# Side-chain replacements in a minibinder against a bacterial toxin 35 domain

Target sequence: MPSSKVHDAIGKLNSNQIKHIINGSKKSNHQWEKLVPDKNWGKIKEIIIDVMHNGADIPYKSVSSRVKMVNGQLVQVTYKKLPDGTIRISDAWVK

Starting binder sequence: NIDYEAFTPAQRRRLTRILYRIMARLRRRIASGRDPARNKALVRTLAVNVIHLDALNGEDDPDAEAAAD

Here is the predicted structure of the unmutated complex.
């Protein structure tokens, strides 16, 4: 996956999306503390980029998804690829 | 493919833990980088099964499909 499209996708995330990725919701803890104890976005962002570049594509509901083992933890990122090739990150979490 | 819906909830949770342990044990093999395409395929196969079990266990992410447009 092209590096520039992944970085652009990360750059388009607004603060509410970033907070959701970091913390999850009441019903779904994203468990980032298992890999990033302080849940620093810069470090989480780098993991998401690594998964998007080096992860395996899997089928997942109505979206595209990539997964990668990162330091013994399975990380899943979901995204959409638009017709023009633009990438939009939907969510990311540690399973 | 395994019919996970035929298992009890306890059996599904136990199998889920086993699959996560198997993936974690592959860490050194994956980190070696010696056969990256094969390692990626192995992780993909295990991840598909883990993700299916997580959905049946009620541990799915409800916001995974939110459109980022």
């Amino acid at each position: 996956m092209p590096s520039s499209k992944v970085h652009d996708a990360i750059g388009k995330l607004n603060s509410n999306q970033i907070k959701h990725i970091i913390n999850g919701s009441k019903k779904s803890n994203h468990q980032w503390e298992k890999l990033v104890p302080d849940k620093n976005w810069g470090k989480i962002k780098e993991i998401i980029i690594d998964v998007m570049h080096n992860g395996a594509d899997i089928p997942y509901k109505s979206v595209s998804s990539r997964v990668k083992m990162v330091n013994g933890q399975l990380v899943q990122v979901t995204y959409k690829k638009l017709p023009d090739g633009t990438i939009r990150i939907s969510d990311a979490w540690v399973k | 493919n395994i019919d996970y819906e035929a298992f009890t909830p306890a059996q599904r949770r136990r199998l889920t833990r086993i699959l996560y342990r198997i993936m974690a044990r592959l860490r050194r093999r994956i980190a070696s980088g010696r056969d990256p395409a094969r390692n990626k395929a192995l992780v993909r196969t295990l991840a598909v099964n883990v993700i299916h079990l997580d959905a049946l266990n009620g541990e799915d992410d409800p916001d995974a499909e939110a459109a980022a447009d």

The target came from a Bacillota protein containing a bacterial toxin 35 domain. In the starting model, the first two helices of the 69-residue binder covered target Ile58, Val67, Met69 and Leu74. The following loop and third helix ran past target Tyr60, Lys61, Trp93 and His20. All structures and effects on binding reported here were computed, and none was measured experimentally.

## Variant 1

Ala24Arg and Arg27Gln altered helix 1, where the alanine had grazed target Met69 and the arginine had rested on target Gly72. The pair was predicted to boost binding and became the working design. Arg24 hydrogen-bonded to the Gly72 backbone, while Gln27 and binder Tyr20 settled against Met69. This rearrangement may have seated the helix better, although other hydrophobic contacts were lost.

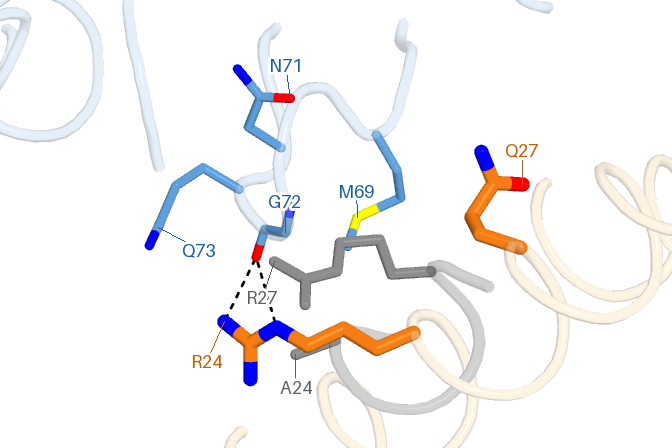
Arg27Gln and Ala24Arg near target Met69 and Gly72, with old side chains gray, new ones orange and target residues blue. Only one of the repeated predictions is pictured each time, with dashes for its possible hydrogen bonds; the text counts only contacts that most of the models share.

## Variant 2

Arg24Tyr replaced the partner of target Gly72, and Arg44Ser replaced a helix 2 residue that lay across target Ala56 and Ile58 and hydrogen-bonded to the Asp57 backbone. The variant underperformed severely in silico. Tyr24 still touched Gly72, but Ser44 scarcely reached Ala56. Losing both backbone hydrogen bonds, along with the reach of Arg44, was a plausible cause.

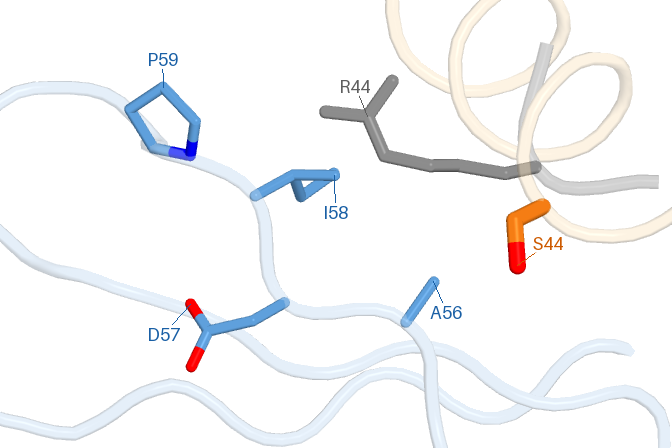
Arg44Ser beside target Ala56, Asp57 and Ile58.

## Variant 3

Val48Arg changed a contact with target Ile58, and Pro62Asp changed a loop residue resting on target Ser28. Together they were predicted to diminish binding. Arg48 stayed against Ile58 and Asp62 hydrogen-bonded to target Ser25, so the contacts offered no clear explanation.

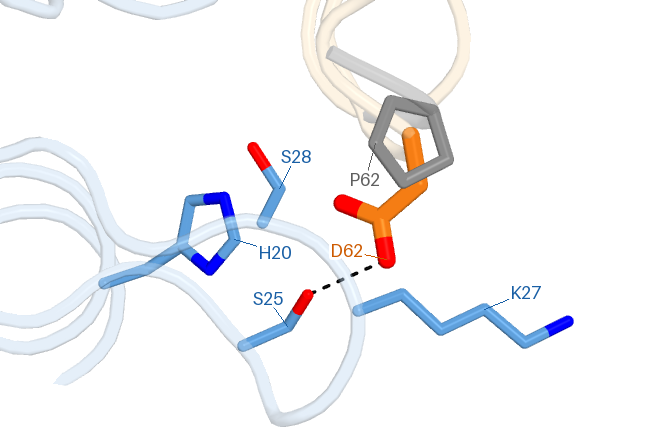
Pro62Asp near target Ser25 and Ser28.

## Variant 4

Ala47Leu, Asp60Thr, Ala64Glu and Glu65Tyr were combined. Ala47 had touched target Leu74, Asp60 had paired with target Lys61, Ala64 had lain against target Tyr60 and Trp93, and Glu65 had hydrogen-bonded to target Ser62. Predicted binding diminished sharply. Leu47 kept its contact, but the salt bridge disappeared and neither Glu64 nor Tyr65 held the target, suggesting that the start of helix 3 had lost its anchorage.

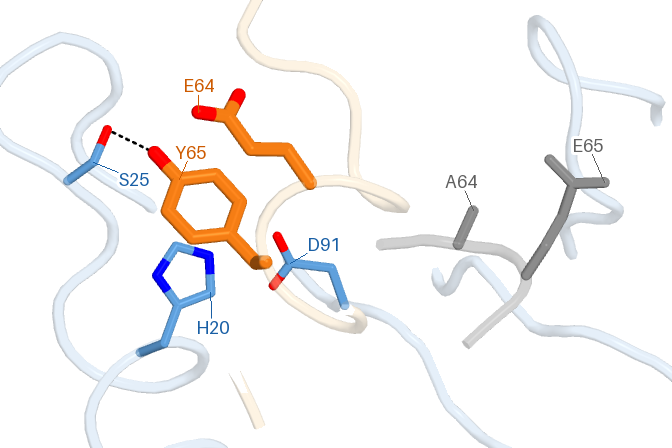
Ala64Glu and Glu65Tyr near target His20, Ser25 and Asp91, with the old binder laid onto the new pose.

## Variant 5

Arg44Met and Glu65Ile put hydrophobic side chains in place of those hydrogen-bonding to target Asp57 and Ser62, respectively. In silico, this variant underperformed the working design by a wide margin. The binder shifted, with Met44 only brushing target Ala56 and Val67, and Ile65 moving to target Gln17 and His20. Neither side chain could reproduce the polar bonds that had probably helped fix the pose.

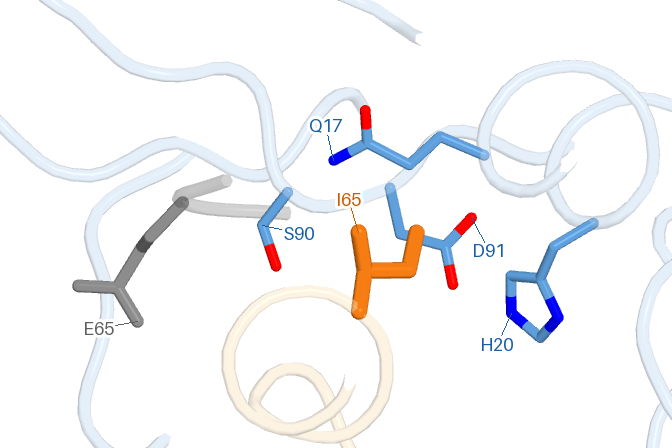
Glu65Ile near target Gln17 and His20, with the old binder laid onto the new pose.

## Variant 6

Glu65Asp shortened the side chain contacting target Lys61, Ser62 and Val63, while Ala68Gly removed a methyl group lying against target Arg88. The pair was predicted to diminish binding greatly. Asp65 retained only Lys61, and Gly68 made a backbone hydrogen bond to target Lys80. Charge alone apparently could not substitute for glutamate's reach, though glycine may also have loosened the helix.

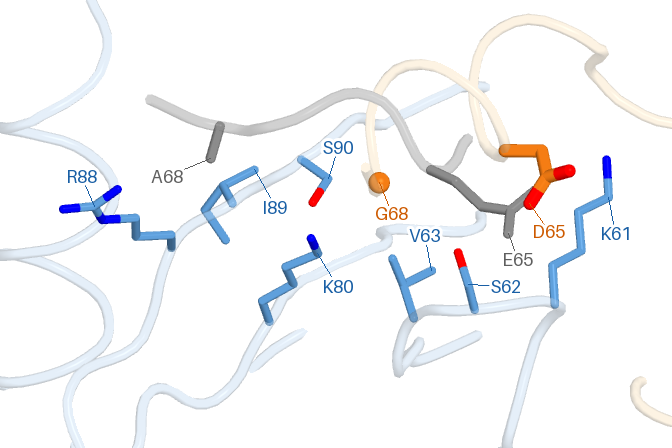
Glu65Asp and Ala68Gly near target Lys61, Ser62, Lys80 and Arg88.

## Variant 7

Asp61Tyr, Ala64Leu, Glu65Arg and Ala66Gln remodelled the loop and helix 3. The old residues had engaged target His30 and Trp93, Tyr60 and Trp93, Ser62, and Ser90, respectively. The variant underperformed in silico. In a shifted pose, Tyr61 spread over target His30, Trp93 and Lys95, but Arg65 approached target Arg88. That repulsion and the lost Ser62 bonds may have outweighed the added packing.

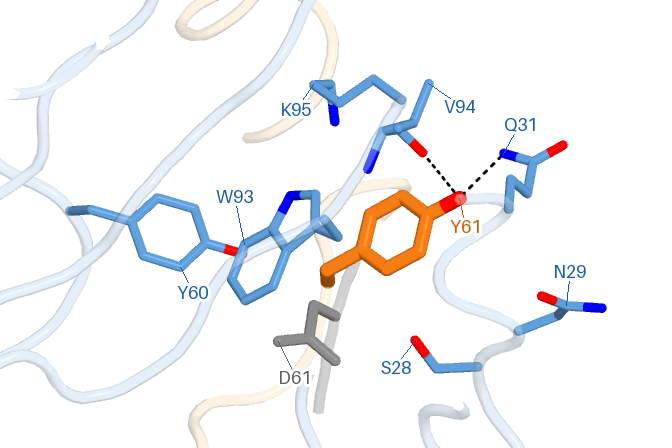
Asp61Tyr near target Gln31, Trp93 and Lys95.

## Variant 8

Tyr20Arg, Arg24Ala, Gln27Arg and Asp61Arg were introduced together. The helix 1 residues had covered target Met69, Gly72, Gln73 and Leu74, and Asp61 had bonded to target His30. Predicted binding was drastically diminished. No reliable pose emerged, so individual contacts could not be interpreted. Added positive charge facing a lysine-rich target was one possible cause.

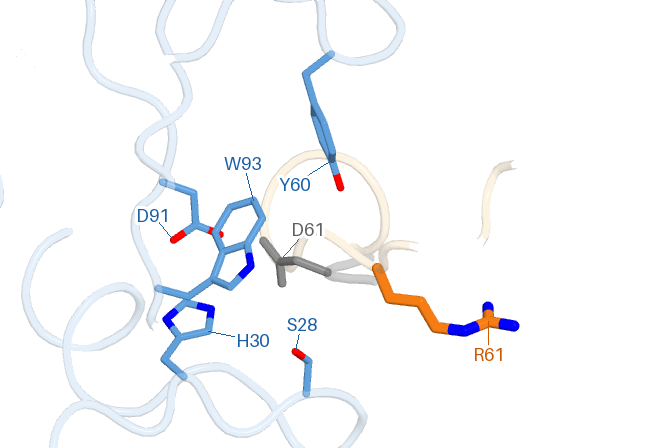
Asp61Arg near target His30 and Trp93, in an uncertain pose.

## Variant 9

Arg24Lys, Asp61Gln and Ala68Leu replaced residues contacting target Gly72, His30 and Arg88, respectively. This combination underperformed heavily in silico. Lys24 lacked the backbone hydrogen bond, Gln61 bonded to target Ser28 instead of His30, and Leu68 made only glancing contacts. Binder Arg44 also lost its bond to target Asp57, so the penalty may have accumulated across several sites.

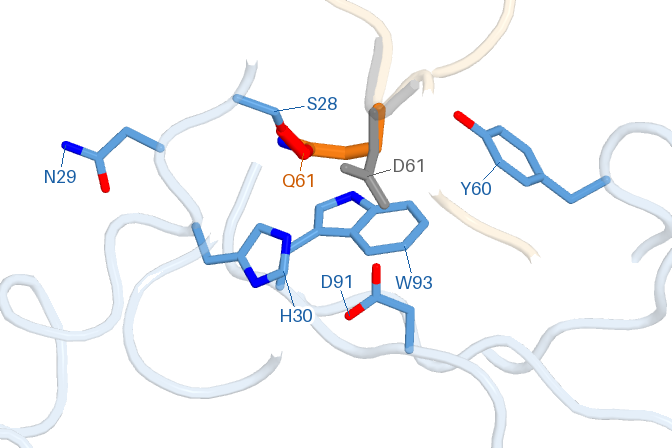
Asp61Gln near target Ser28, His30 and Trp93.

## Variant 10

Ala31Glu and Lys40Leu changed positions with no stable target contact in the working design, and Pro62Asp again replaced the proline on target Ser28. The variant outperformed in silico, and all three replacements were retained. Leu40 packed against target Ala56, whereas Glu31 found no partner and Asp62 only skimmed the surface. The hydrophobic contact and more negative charge could both have helped, but neither was isolated.

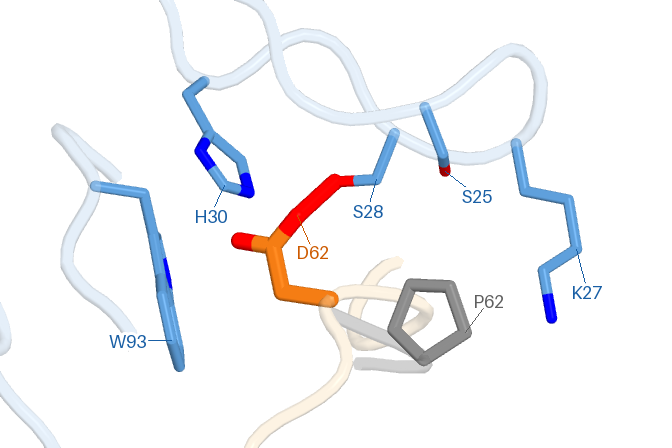
Pro62Asp near target Ser28.

## Variant 11

Gln27Ser, Val48Ile and Ile51Asn altered contacts with target Met69, Ile58, and Tyr60 and Lys95, respectively. Glu65Tyr replaced a residue that by now only grazed target Val63. The set was predicted to diminish binding. Ser27 kept Met69, Ile48 added target Pro59 and Asn51 hydrogen-bonded to Lys95. Placing a polar amide against the Tyr60 ring may have cost more than that bond returned.

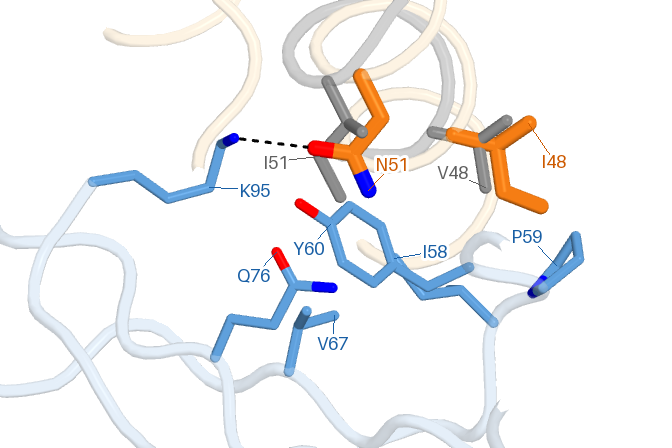
Ile51Asn and Val48Ile near target Ile58, Pro59, Tyr60 and Lys95.

## Variant 12

Val48Arg, at the contact with target Ile58, was combined with Arg14Ala and Ala68Asp, at positions lacking steady contacts. The result underperformed markedly in silico. Although Asp68 formed a salt bridge with target Arg88, binder Arg44 lost its hold on target Asp57 and Ile58. That loss may have mattered, as might an effect of Ala14 on the binder itself.

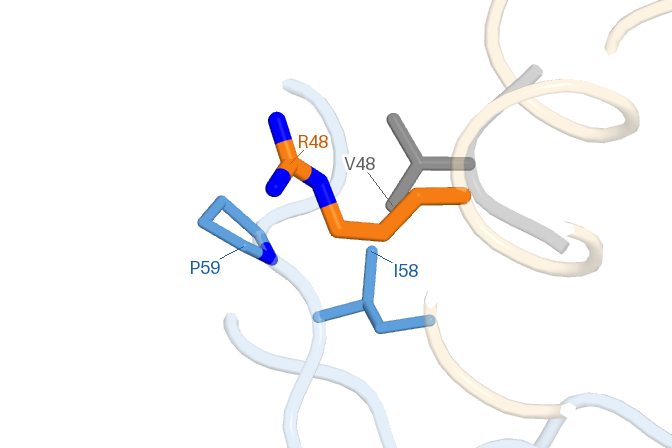
Val48Arg beside target Ile58 and Pro59.

## Variant 13

Val48Arg and Ala68Asp were tried again, with Asp54Lys and Asp62Tyr. Asp54 had formed a salt bridge with target Lys95, and Asp62 had brushed target Ser28, Tyr60 and Lys61. The four were predicted to boost binding and entered the working design. Tyr62 packed against Tyr60 and Lys61 and hydrogen-bonded to target Ser62, plausibly offsetting the lost salt bridge. Arg48 and Asp68 had thus accompanied both gains and losses.

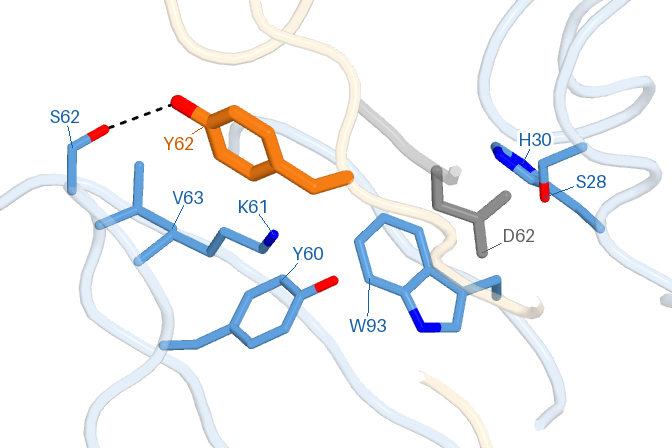
Asp62Tyr near target Tyr60, Lys61 and Ser62.

## Variant 14

Arg24Ala, Arg48Leu and Lys54Asp replaced basic residues on target Gly72, Ile58 and Lys95. Asp61Pro replaced a loop residue contacting target Ser28, Trp93 and Lys95. The variant outperformed in silico and became the working design. Leu48 covered Ile58 and target Pro59, Asp54 regained its salt bridge, and Pro61 rested on Trp93. Binder Glu31 now paired with target Lys68. Better packing and charge matching probably contributed, and the Arg24 hydrogen bond proved dispensable in this setting.

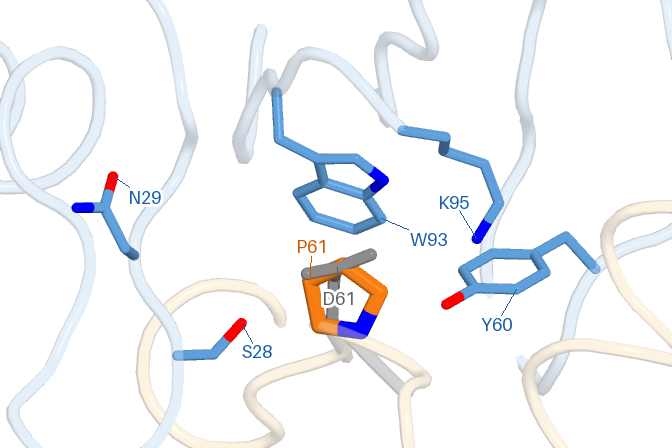
Asp61Pro near target Ser28, Trp93 and Lys95.

## Variant 15

Ala24Phe enlarged a residue grazing target Met69, and Asp63Gly removed a side chain resting on target His20. These replacements were predicted to diminish binding substantially. Phe24 gained no real packing, Gly63 lost contact, and the pose shifted, costing helix 2 several contacts. A more flexible loop may have been responsible, though the phenylalanine could not be excluded.

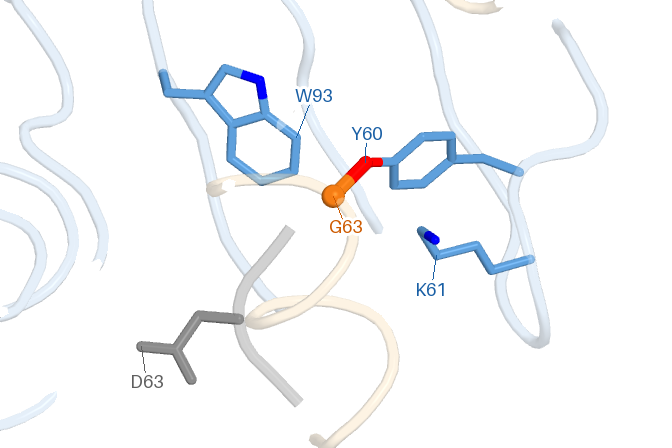
Asp63Gly near target Tyr60, Lys61 and Trp93, with the old binder laid onto the new pose.

## Variant 16

Leu40Ser, Asp60Lys and Pro61Tyr changed residues contacting target Gly55 and Ala56, Tyr60 and Lys61, and Trp93, respectively. In silico, the variant underperformed considerably. Tyr61 kept Trp93, but Ser40 hardly reached Ala56, and Lys60 lost both the Tyr60 hydrogen bond and the Lys61 salt bridge. Reduced hydrophobic cover and the charge reversal were likely contributors.

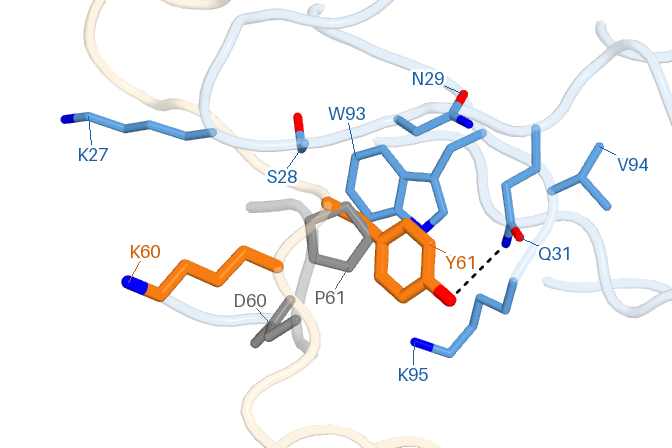
Pro61Tyr and Asp60Lys near target Lys27, Ser28, Trp93 and Lys95.

## Variant 17

Arg44Gln, Val50Met, Asp63Leu and Ala66Met replaced residues touching target Ala56 to Ile58, Leu74, His20 and Asp91, respectively. Predicted binding diminished steeply. Gln44 preserved the arginine's contacts, but the pose shifted, Leu63 moved to target Lys61, and neither methionine packed well. The longer side chains at positions 50 and 66 may have fitted poorly where compact ones had sufficed.

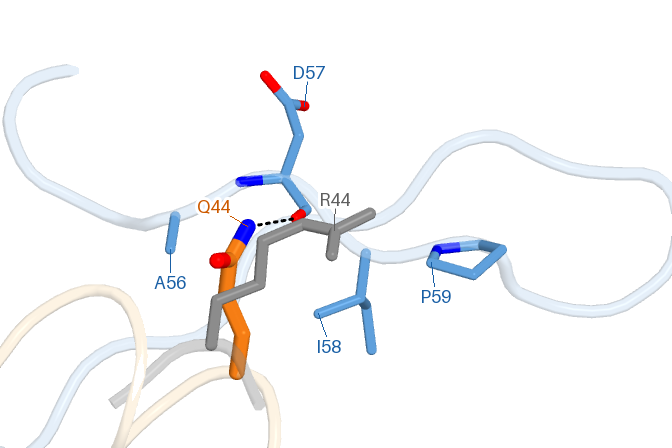
Arg44Gln beside target Ala56, Asp57 and Ile58.

## Variant 18

Glu59Arg reversed a charge at the edge of target Lys95, and Pro61Ile replaced the ring resting on target Trp93. The pair underperformed in silico. Ile61 still touched Trp93, but Arg59 made only marginal contacts, and binder Leu40, Leu48 and Asp60 each lost some packing. Added positive charge or the loss of proline's rigidity could have accounted for this.

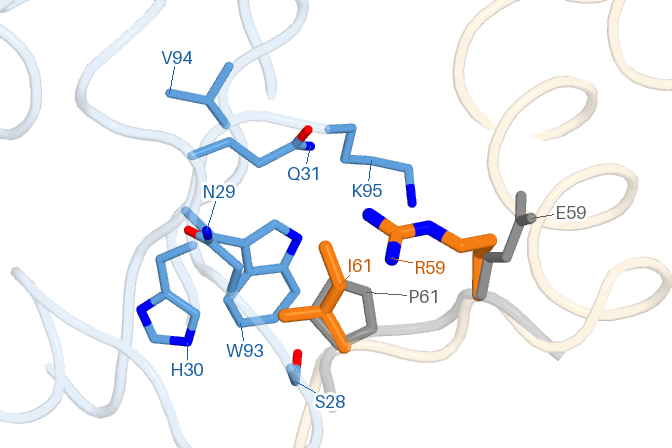
Pro61Ile and Glu59Arg near target Ser28, Gln31, Trp93 and Lys95.

## Final design and target preferences

Variant 14 was the best overall. It greatly outperformed the starting binder in silico and had a confidently predicted interface. Its net replacements were Arg27Gln, Ala31Glu, Lys40Leu, Val48Leu, Asp61Pro, Pro62Tyr and Ala68Asp.

Final binder sequence: NIDYEAFTPAQRRRLTRILYRIMARLQRRIESGRDPARNLALVRTLALNVIHLDALNGEDPYDAEAADD

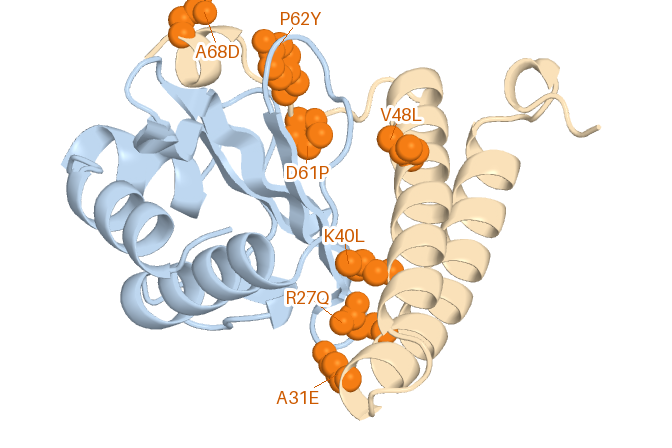
The final complex, with the target pale blue, the binder pale orange and side chains differing from the start as orange spheres.

Because replacements were always combined, the preferences at individual positions remained inferences. The predictions favored a largely hydrophobic face, with binder Tyr20, Met23, Ala47 and Val50 around target Val67, Met69 and Leu74, leucines at 40 and 48 along target Gly55 to Pro59, and Ile51 on target Tyr60. Binder Arg44 supplied both packing and a backbone hydrogen bond, and every variant replacing it fared much worse.

The predictions also favored acidic residues at binder positions 31, 54 and 60, opposite target Lys68, Lys95 and Lys61. In the loop, they favored Pro61 against target Trp93, Tyr62 against target Tyr60 and Lys61, and Asp63 beside target His20. Changes to avoid, judging by the variants that contained them, were aromatic residues at binder position 24, polar ones at 51, bulky ones at 64 or 66, positive charge at 59 to 61, and loss of Asp63 or Glu65.